# Editing a helical minibinder against an SMI1/KNR4 family protein

A surface that mixes greasy and acidic side chains poses a double problem: a binder has to cover the nonpolar patches while leaving the carboxylates either charged partners or access to water. This site, built mostly from loops, is such a surface. It belongs to an SMI1/KNR4 family protein from Xanthocytophaga, and the sequence used may represent a single domain.

Target sequence: MLSLTEFQKNFGTLPVPDTLVQLLTFQDTIPEGSFYAEGFQLCLLQNEGIRSYSEDEEFLASLIEFAQADWTGSTYVLWINESTKSLEEMPIVVLGSEGGYHVVAQNLVELVRLLTLDTEPLVDWEKVSYYKDGSDCISSSCAHEYKAWVLHTFQLNSIETNDEADDSIKQAQGLYQDAFHNWINKYIPE

Starting binder, 90 residues: MFKEYRNRIRREMFQALLERLLRAGFIPEKFKRFVEKSKEKLKRYGDYDRETLELMIEALREALSKGMSEDLRRKVEKLLEFVKEEKREV

Predicted structure:
């Protein structure tokens, strides 16, 4: 069980966004060893994956790792791209465990909605995708509880199809993908 | 210590997927008792022993011999690679 005090360590002195406090509270209701979204768990990461990209202090201060994105060790990070906006408004990037980094959501609430598809991202150098084959027997054991919680808490309908997930990601990428890649290339040029 | 924490989380996710594959019929029923024991070992020790990892490899190879979607196949192949890597470290 991950306490808020321990989860706060991902954020240093910055406040944990309310959306993540609410999600952590929900995660605490899930039986140990059960999952509500495939490959996903809020966890203590302390930016250790990010340090493999660069040790530049401005780079490290601009990213906050807050969740595991798949079972292989891909992670979700907040990209702090404006100092005058709350963390609630910052875009979400997935960092692939085997390479690739891509904007997946325009903010935390949209990530929470994307996760209702109940599949982990497929991340490579050129793209990211979320794809569910539609088999009910593959669903995470608490996926239905999660969808209900999202609807009740945020008044958001679940993402039910791969096309809906793709549309959501493309919208976020249209806003932030080029800016993120231009920004990160200053620290890890190709 | 922190690496052990991250690895335990990954193993819990892997165990959950293994159980879903069994429930969906991709892993033969003959492995059911083994999958139940692997969950108990993970809870008790936070890890899998070599014998458990060897049986997981066998179970995942049999799952791959069945018809499945390309995306599920990729997930199962990544699972197999993970188990092989874990076995080398035991």
């Amino acid at each position: 069980m991950l306490s808020l005090t321990e989860f706060q360590k991902n954020f240093g002195t910055l406040p944990v966004p309310d959306t993540l406090v609410q999600l952590l509270t929900f995660q605490d209701t899930i039986p140990e060893g059960s999952f509500y979204a495939e490959g996903f768990q809020l966890c203590l990461l302390q930016n250790e994956g990010i340090r493999s990209y660069s040790e530049d202090e401005e780079f490290l201060a601009s990213l906050i790792e807050f969740a595991q994105a798949d079972w292989t060790g891909s992670t979700y990070v907040l990209w702090i791209n404006e100092s005058t906006k709350s963390l609630e408004e910052m875009p979400i990037v997935v960092l692939g465990s085997e390479g690739g980094y891509h904007v997946v959501a325009q903010n935390l609430v949209e990530l929470v909605r994307l996760l209702t598809l109940d599949t982990e991202p497929l991340v490579d150098w050129e793209k990211v995708s979320y794809y569910k084959d539609g088999s009910d027997c593959i669903s995470s054991s608490c996926a239905h509880e999660y969808k209900a919680w999202v609807l009740h808490t945020f008044q958001l309908n679940s993402i039910e199809t791969n096309d809906e997930a793709d549309d959501s990601i493309k919208q976020a990428q249209g806003l932030y993908q080029d800016a993120f890649h231009n920004w990160i290339n200053k620290y890890i040029p190709e | 210590m922190f690496k052990e924490y991250r690895n335990r989380i990954r193993r819990e996710m892997f165990q959950a997927l293994l159980e879903r594959l069994l429930r969906a019929g991709f892993i033969p029923e003959k492995f059911k008792r083994f999958v139940e024991k692997s969950k108990e070992k993970l809870k008790r020790y936070g890890d899998y022993d070599r014998e458990t990892l060897e049986l997981m490899i066998e179970a995942l190879r049999e799952a791959l011999s069945k018809g499945m979607s390309e995306d599920l196949r990729r997930k199962v192949e990544k699972l197999l690679e993970f188990v092989k890597e874990e076995k080398r470290e035991v």

All structures and binding outcomes here are computer predictions, with nothing measured. The binder faces the target mainly with its first and fourth helices. Each trial makes one edit to the reference, meaning the best design so far, and is judged against it.

## Trial 1: Leu79Met

Leu79, on the binder's fourth helix, lies against the target's Trp71. With Leu79Met modelled, the verdict is strongly beneficial, and this variant becomes the reference.

Met79 touches the same tryptophan. Elsewhere, binder Phe14 now reaches that ring too, and binder Arg20 gains a salt bridge to target Asp118. The unbranched, flexible methionine probably lets the surrounding side chains settle more closely around the indole.

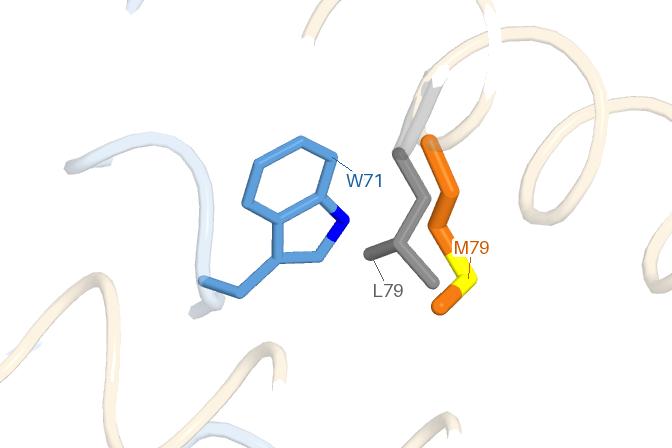
Leu79Met beside target Trp71, with the old side chain in gray, the new one in orange and the target in blue. The close-ups each come from a single predicted structure, whose polar contacts are dashed; the text counts only contacts that most of the models share.

## Trial 2: Phe82Ala

One helical turn along, binder Phe82 also rests on target Trp71. For Phe82Ala, the model expects binding to fall sharply, so phenylalanine stays.

Ala82 makes no lasting contact with the target. The binder's first helix suffers as well: Met13 loses target Phe40 and Gln41, and Leu17 loses target Glu38. A methyl group cannot replace an aromatic ring, and the gap seems to disturb packing beyond the tryptophan.

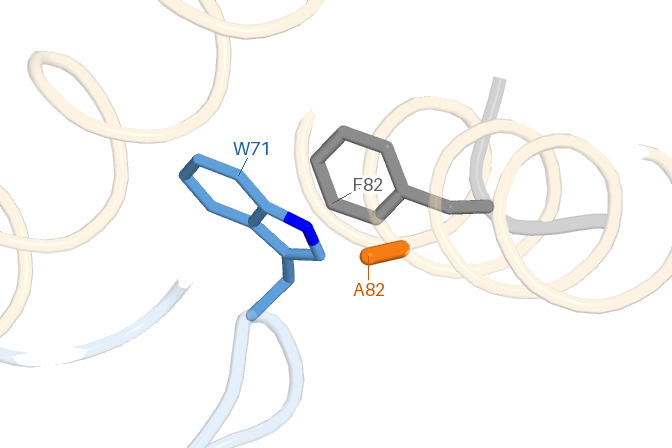
Phe82Ala and target Trp71.

## Trial 3: Arg20Lys

Arg20, on the binder's first helix, forms salt bridges with target Glu38 and Asp118. It also touches the target's Ile138 and Ser139 and hydrogen-bonds to Ser140 and the Ile138 backbone. When it comes to Arg20Lys, predicted binding gets better. The reference now carries Met79 and Lys20.

Lysine keeps the salt bridges and the bond to Ser140, and lies along target residues 138 to 140, though the backbone bond is gone. Binder Arg6 also pairs with target Glu48. A compact ammonium group on a long chain may fit between the carboxylates more easily than a broad guanidinium.

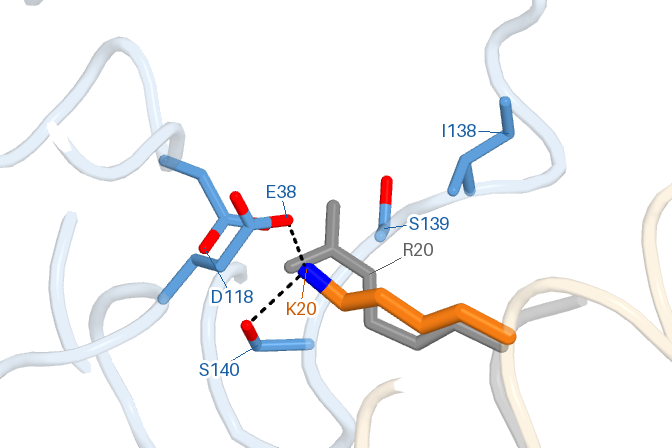
Arg20Lys among target Glu38, Asp118, Ile138, Ser139 and Ser140.

## Trial 4: Asp71Glu

The binder's Asp71, on the fourth helix, sits against target Leu122 and Tyr131. With Asp71Glu present, the binder's predicted grip stays about the same, and the reference stands.

Glutamate touches the same residues, so the extra methylene appears to offer nothing new. The distant salt bridge from binder Arg6 to target Glu48 drops out at no evident cost.

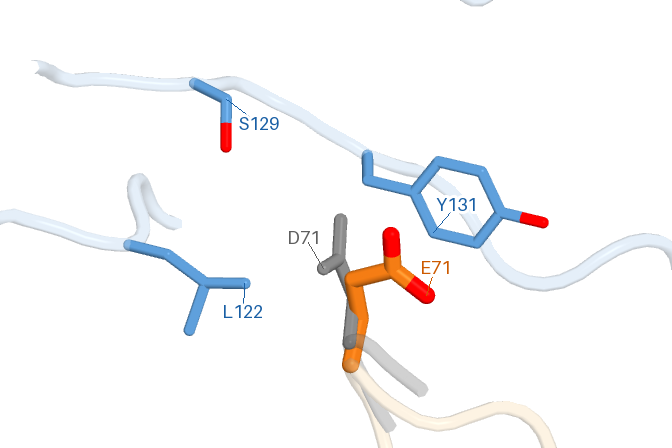
Asp71Glu near target Leu122, Ser129 and Tyr131.

## Trial 5: Ser69Gln

Ser69, in the binder loop before the fourth helix, hydrogen-bonds to target Asp133. The computed verdict on Ser69Gln is detrimental, and serine is retained.

Gln69 gives up that bond and leans on target Tyr131 instead. Binder Lys20 loses its packing against target Ser140, and the Arg6 salt bridge is absent. Serine's short reach probably places its hydroxyl where the aspartate can use it, whereas glutamine overshoots.

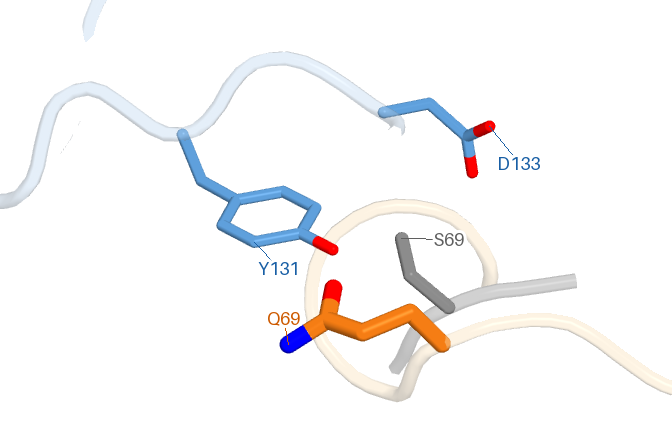
Ser69Gln with target Tyr131 and Asp133.

## Trial 6: Leu72Ala

Binder Leu72, on the fourth helix, meets the same target Asp133 through packing. For Leu72Ala, the model expects binding to fall, so the edit is dropped.

Alanine only grazes the aspartate, and binder Arg6 again loses its salt bridge. Leucine has no polar group to offer an acid, so its value is probably bulk, filling this edge of the interface or supporting the nearby binder loop.

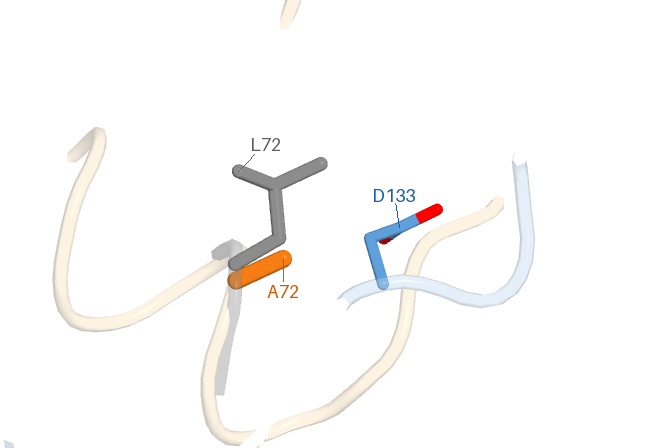
Leu72Ala next to target Asp133.

## Trial 7: Arg10Leu

In the reference, Arg10 on the binder's first helix lies against target Trp71. As for Arg10Leu, predicted binding stays about where it was, and the edit is not kept.

Leu10 retains the tryptophan contact and adds target Gln68 and Gly73. The positive charge appears dispensable here, and the broader contact brings no clear advantage.

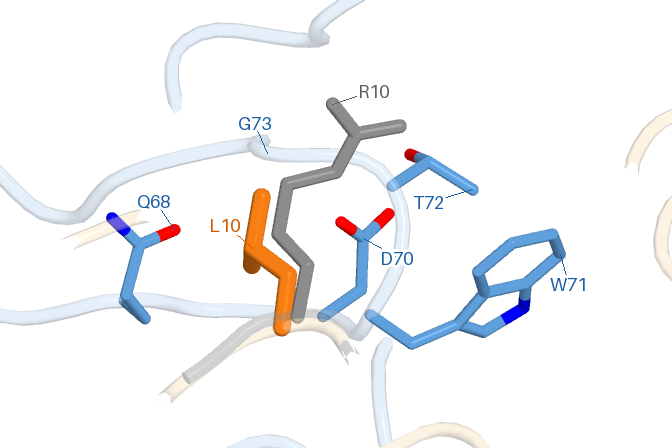
Arg10Leu beside target Gln68, Trp71 and Gly73.

## Trial 8: Glu12Gln

Glu12, also on the binder's first helix, touches target Phe35. Provided Gln12 takes its place, the modelled hold on the target neither tightens nor loosens appreciably. The reference keeps glutamate.

Glutamine still meets Phe35 and also reaches target Gly33. The acid and the amide are nearly the same shape, which suggests that this contact depends little on charge.

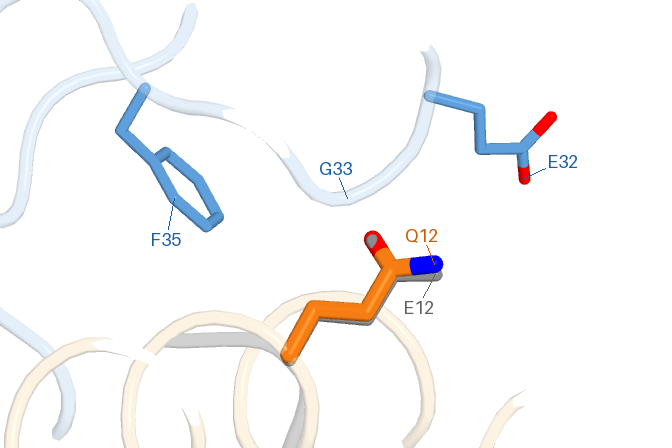
Glu12Gln near target Glu32, Gly33 and Phe35.

## Trial 9: Tyr48Phe

Binder Tyr48 sits in a loop and has no persistent contact with the target. The Tyr48Phe edit is predicted to be inconsequential and is set aside.

Phe48 likewise stays clear of the target, so the missing hydroxyl removes nothing from the interface. The binder's Arg6 salt bridge vanishes even with this remote edit, which makes it look like a marginal contact and a poor explanation for any outcome.

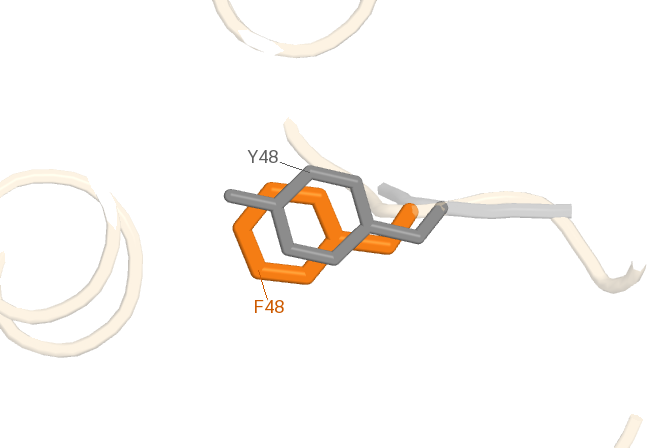
Tyr48Phe, with no target residue close enough to be drawn.

## Trial 10: Phe14Val

Phe14, on the binder's first helix, is part of the group around target Trp71. For Phe14Val, the model expects binding to drop steeply, and phenylalanine remains.

Valine still touches the tryptophan, while binder Lys78 gains contact with it and binder Arg10 bonds to its backbone. However, target Glu38 loses its packing with binder Leu17 and its salt bridge with Lys20, and the Arg6 bridge goes too. The smaller side chain probably lets the helix shift, gaining near Trp71 at the expense of the acidic patch.

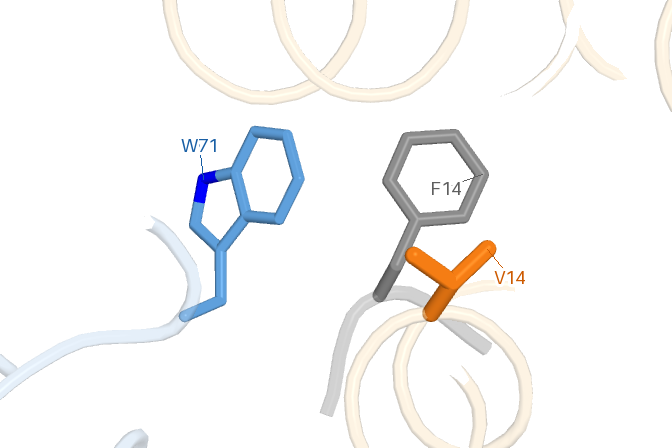
Phe14Val against target Trp71.

## Trial 11: Arg10His

This edit returns to binder Arg10 and its contact with target Trp71. With Arg10His, computed binding is essentially unchanged, as is the reference.

His10 packs against target Trp71 and Thr72 and hydrogen-bonds to the Trp71 backbone. Arginine, leucine and histidine all perform similarly, so this position seems to tolerate quite different ways of meeting the loop.

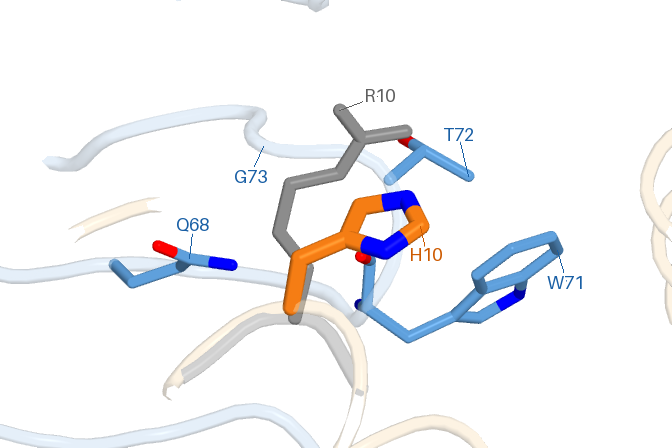
His10 in place of Arg10, near target Gln68, Trp71, Thr72 and Gly73.

## Trial 12: Lys20Thr

Binder Lys20 links target Glu38 and Asp118 and hydrogen-bonds to Ser140. Once Lys20Thr is in place, the binder's hold is predicted to loosen, so lysine stays.

The binder adopts a different pose, in which Thr20 touches target Glu32. Short and uncharged, threonine cannot reproduce the salt bridges, and their loss may be what frees the binder to move.

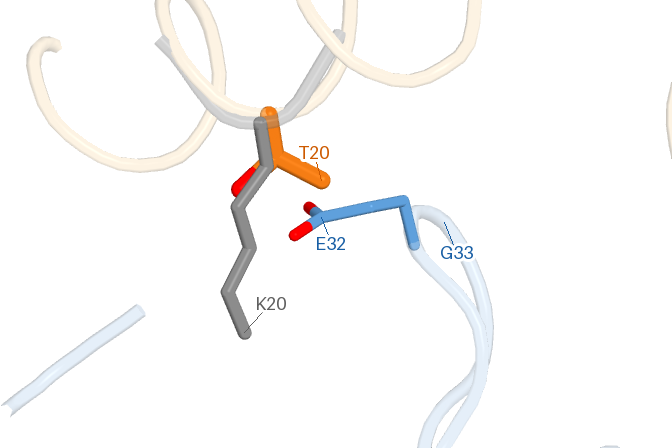
Lys20Thr near target Glu32 and Gly33, with the old binder laid onto the new pose.

## Trial 13: Phe26Trp

Phe26, in the binder loop after the first helix, makes no consistent target contact. In the model, Phe26Trp proves inconsequential, and it is not carried forward.

The larger ring reaches target Asp136. An aromatic group brushing an acid at the rim probably buries too little nonpolar surface to matter.

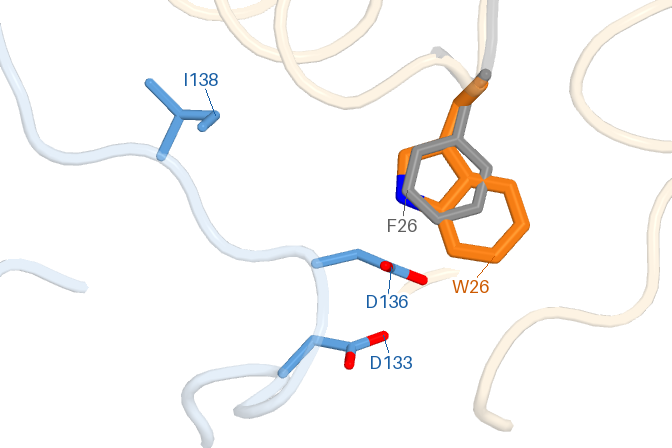
Phe26Trp near target Asp133, Asp136 and Ile138.

## Trial 14: Met13Val

Met13, midway along the binder's first helix, contacts target Phe35, Gly39, Phe40, Gln68 and Trp71. For Met13Val, the model expects a large fall in binding, and the reference keeps methionine.

Valine retains Phe35, Gly39 and Trp71 but misses the others. Binder Lys20 loses its salt bridge to target Asp118, and Arg6 loses its own. New links from binder Ile9, Arg10 and Lys75 to target Gln41, the Trp71 backbone and Glu120, respectively, do not compensate. Valine branches right beside the backbone, which suits helices poorly and may crowd the target here.

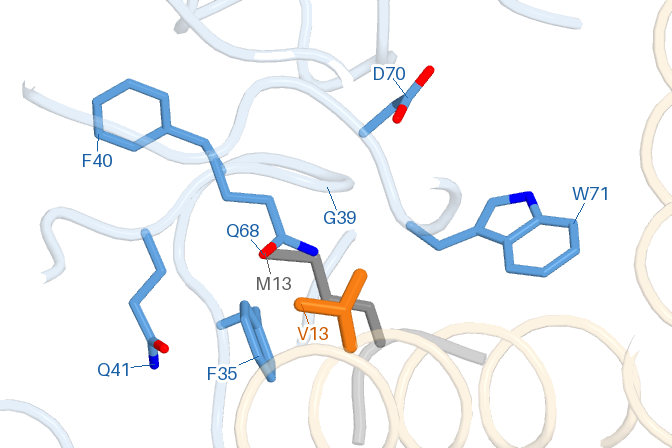
Met13Val among target Phe35, Gly39, Phe40, Gln68 and Trp71.

## Trial 15: Met13Ala

The same binder methionine, reaching among target Phe35, Phe40 and Trp71, is now cut back to a methyl group. When it comes to Met13Ala, predicted binding stays roughly level, and the reference is unchanged.

Ala13 touches only Phe35 and Trp71. Binder Ile9 gains packing and a backbone hydrogen bond with target Gln68, and binder Arg10 reaches target Gly73. The Arg6 bridge and the contact of binder Lys75 with target Glu120 are lost. Since the smaller alanine is tolerated, valine's penalty more likely comes from shape than from lost volume.

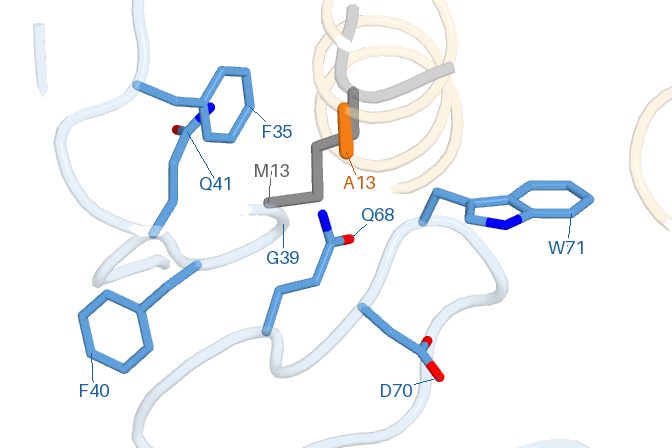
Met13Ala among target Phe35, Gly39, Phe40, Gln68 and Trp71.

## Trial 16: Lys20Asn

Here a neutral amide replaces binder Lys20, the partner of target Glu38, Asp118 and Ser140. With Lys20Asn present, the hold on the target is expected to weaken, and the edit is discarded.

Asn20 makes only glancing contact with Glu38 and target residues 137 to 140. Binder Phe26 picks up target Ile138, while the Arg6 bridge disappears. As with threonine, the likely shortfall is in both reach and positive charge.

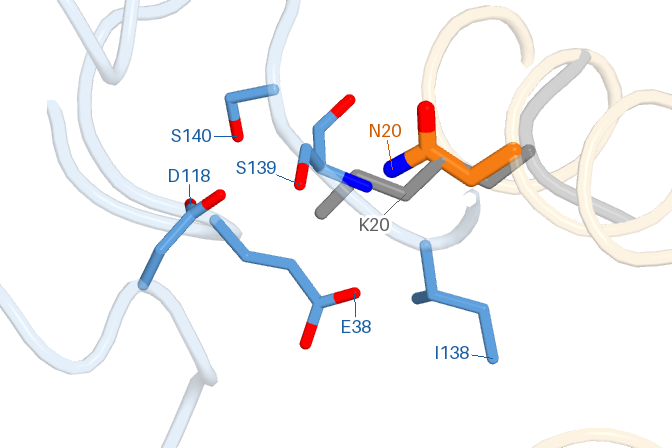
Lys20Asn with target Glu38, Asp118, Ile138, Ser139 and Ser140.

## Trial 17: Ala24Gly

Ala24, at the end of the binder's first helix, rests on target Ile138. The predicted effect of Ala24Gly is inconsequential, so alanine stays.

Glycine scarcely reaches the isoleucine, and binder Lys20 stops packing against target Ser140. These peripheral contacts appear to contribute little.

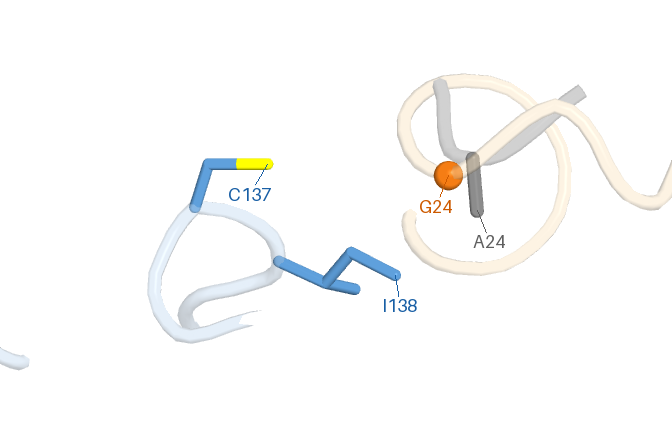
Ala24Gly beside target Cys137 and Ile138.

## The design with Leu79Met and Arg20Lys

The best design is the reference established in trial 3. It is predicted to bind far better than the starting binder, and the model is confident in its interface.

Final sequence: MFKEYRNRIRREMFQALLEKLLRAGFIPEKFKRFVEKSKEKLKRYGDYDRETLELMIEALREALSKGMSEDLRRKVEKMLEFVKEEKREV

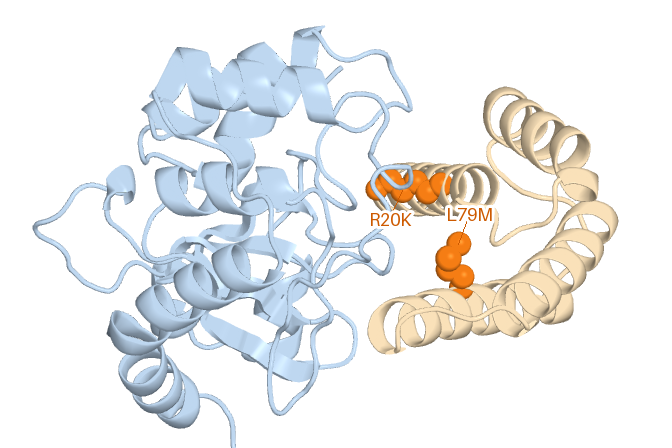
The final complex, with the target in pale blue, the binder in pale orange and the side chains changed from the start as orange spheres.

## What this target wants from a binder

The predictions favor a well-fitted nonpolar enclosure around target Trp71, with phenylalanines at binder positions 14 and 82 and methionine in preference to leucine at 79. Shrinking either phenylalanine carries a large predicted cost. Binder position 13, between target Phe35 and Trp71, accepts methionine or alanine, but the branched valine is strongly disfavored.

At target Glu38 and Asp118, the predictions favor a long, positively charged side chain from binder position 20. Lysine does better than arginine, and short neutral replacements are best avoided. Near target Asp133, they favor serine's small hydrogen-bonding side chain at binder position 69 and leucine's bulk at 72.

Binder positions 10, 12, 24, 26, 48 and 71 tolerate the edits tried, and the extra contacts made by some of them bring no clear predicted gain.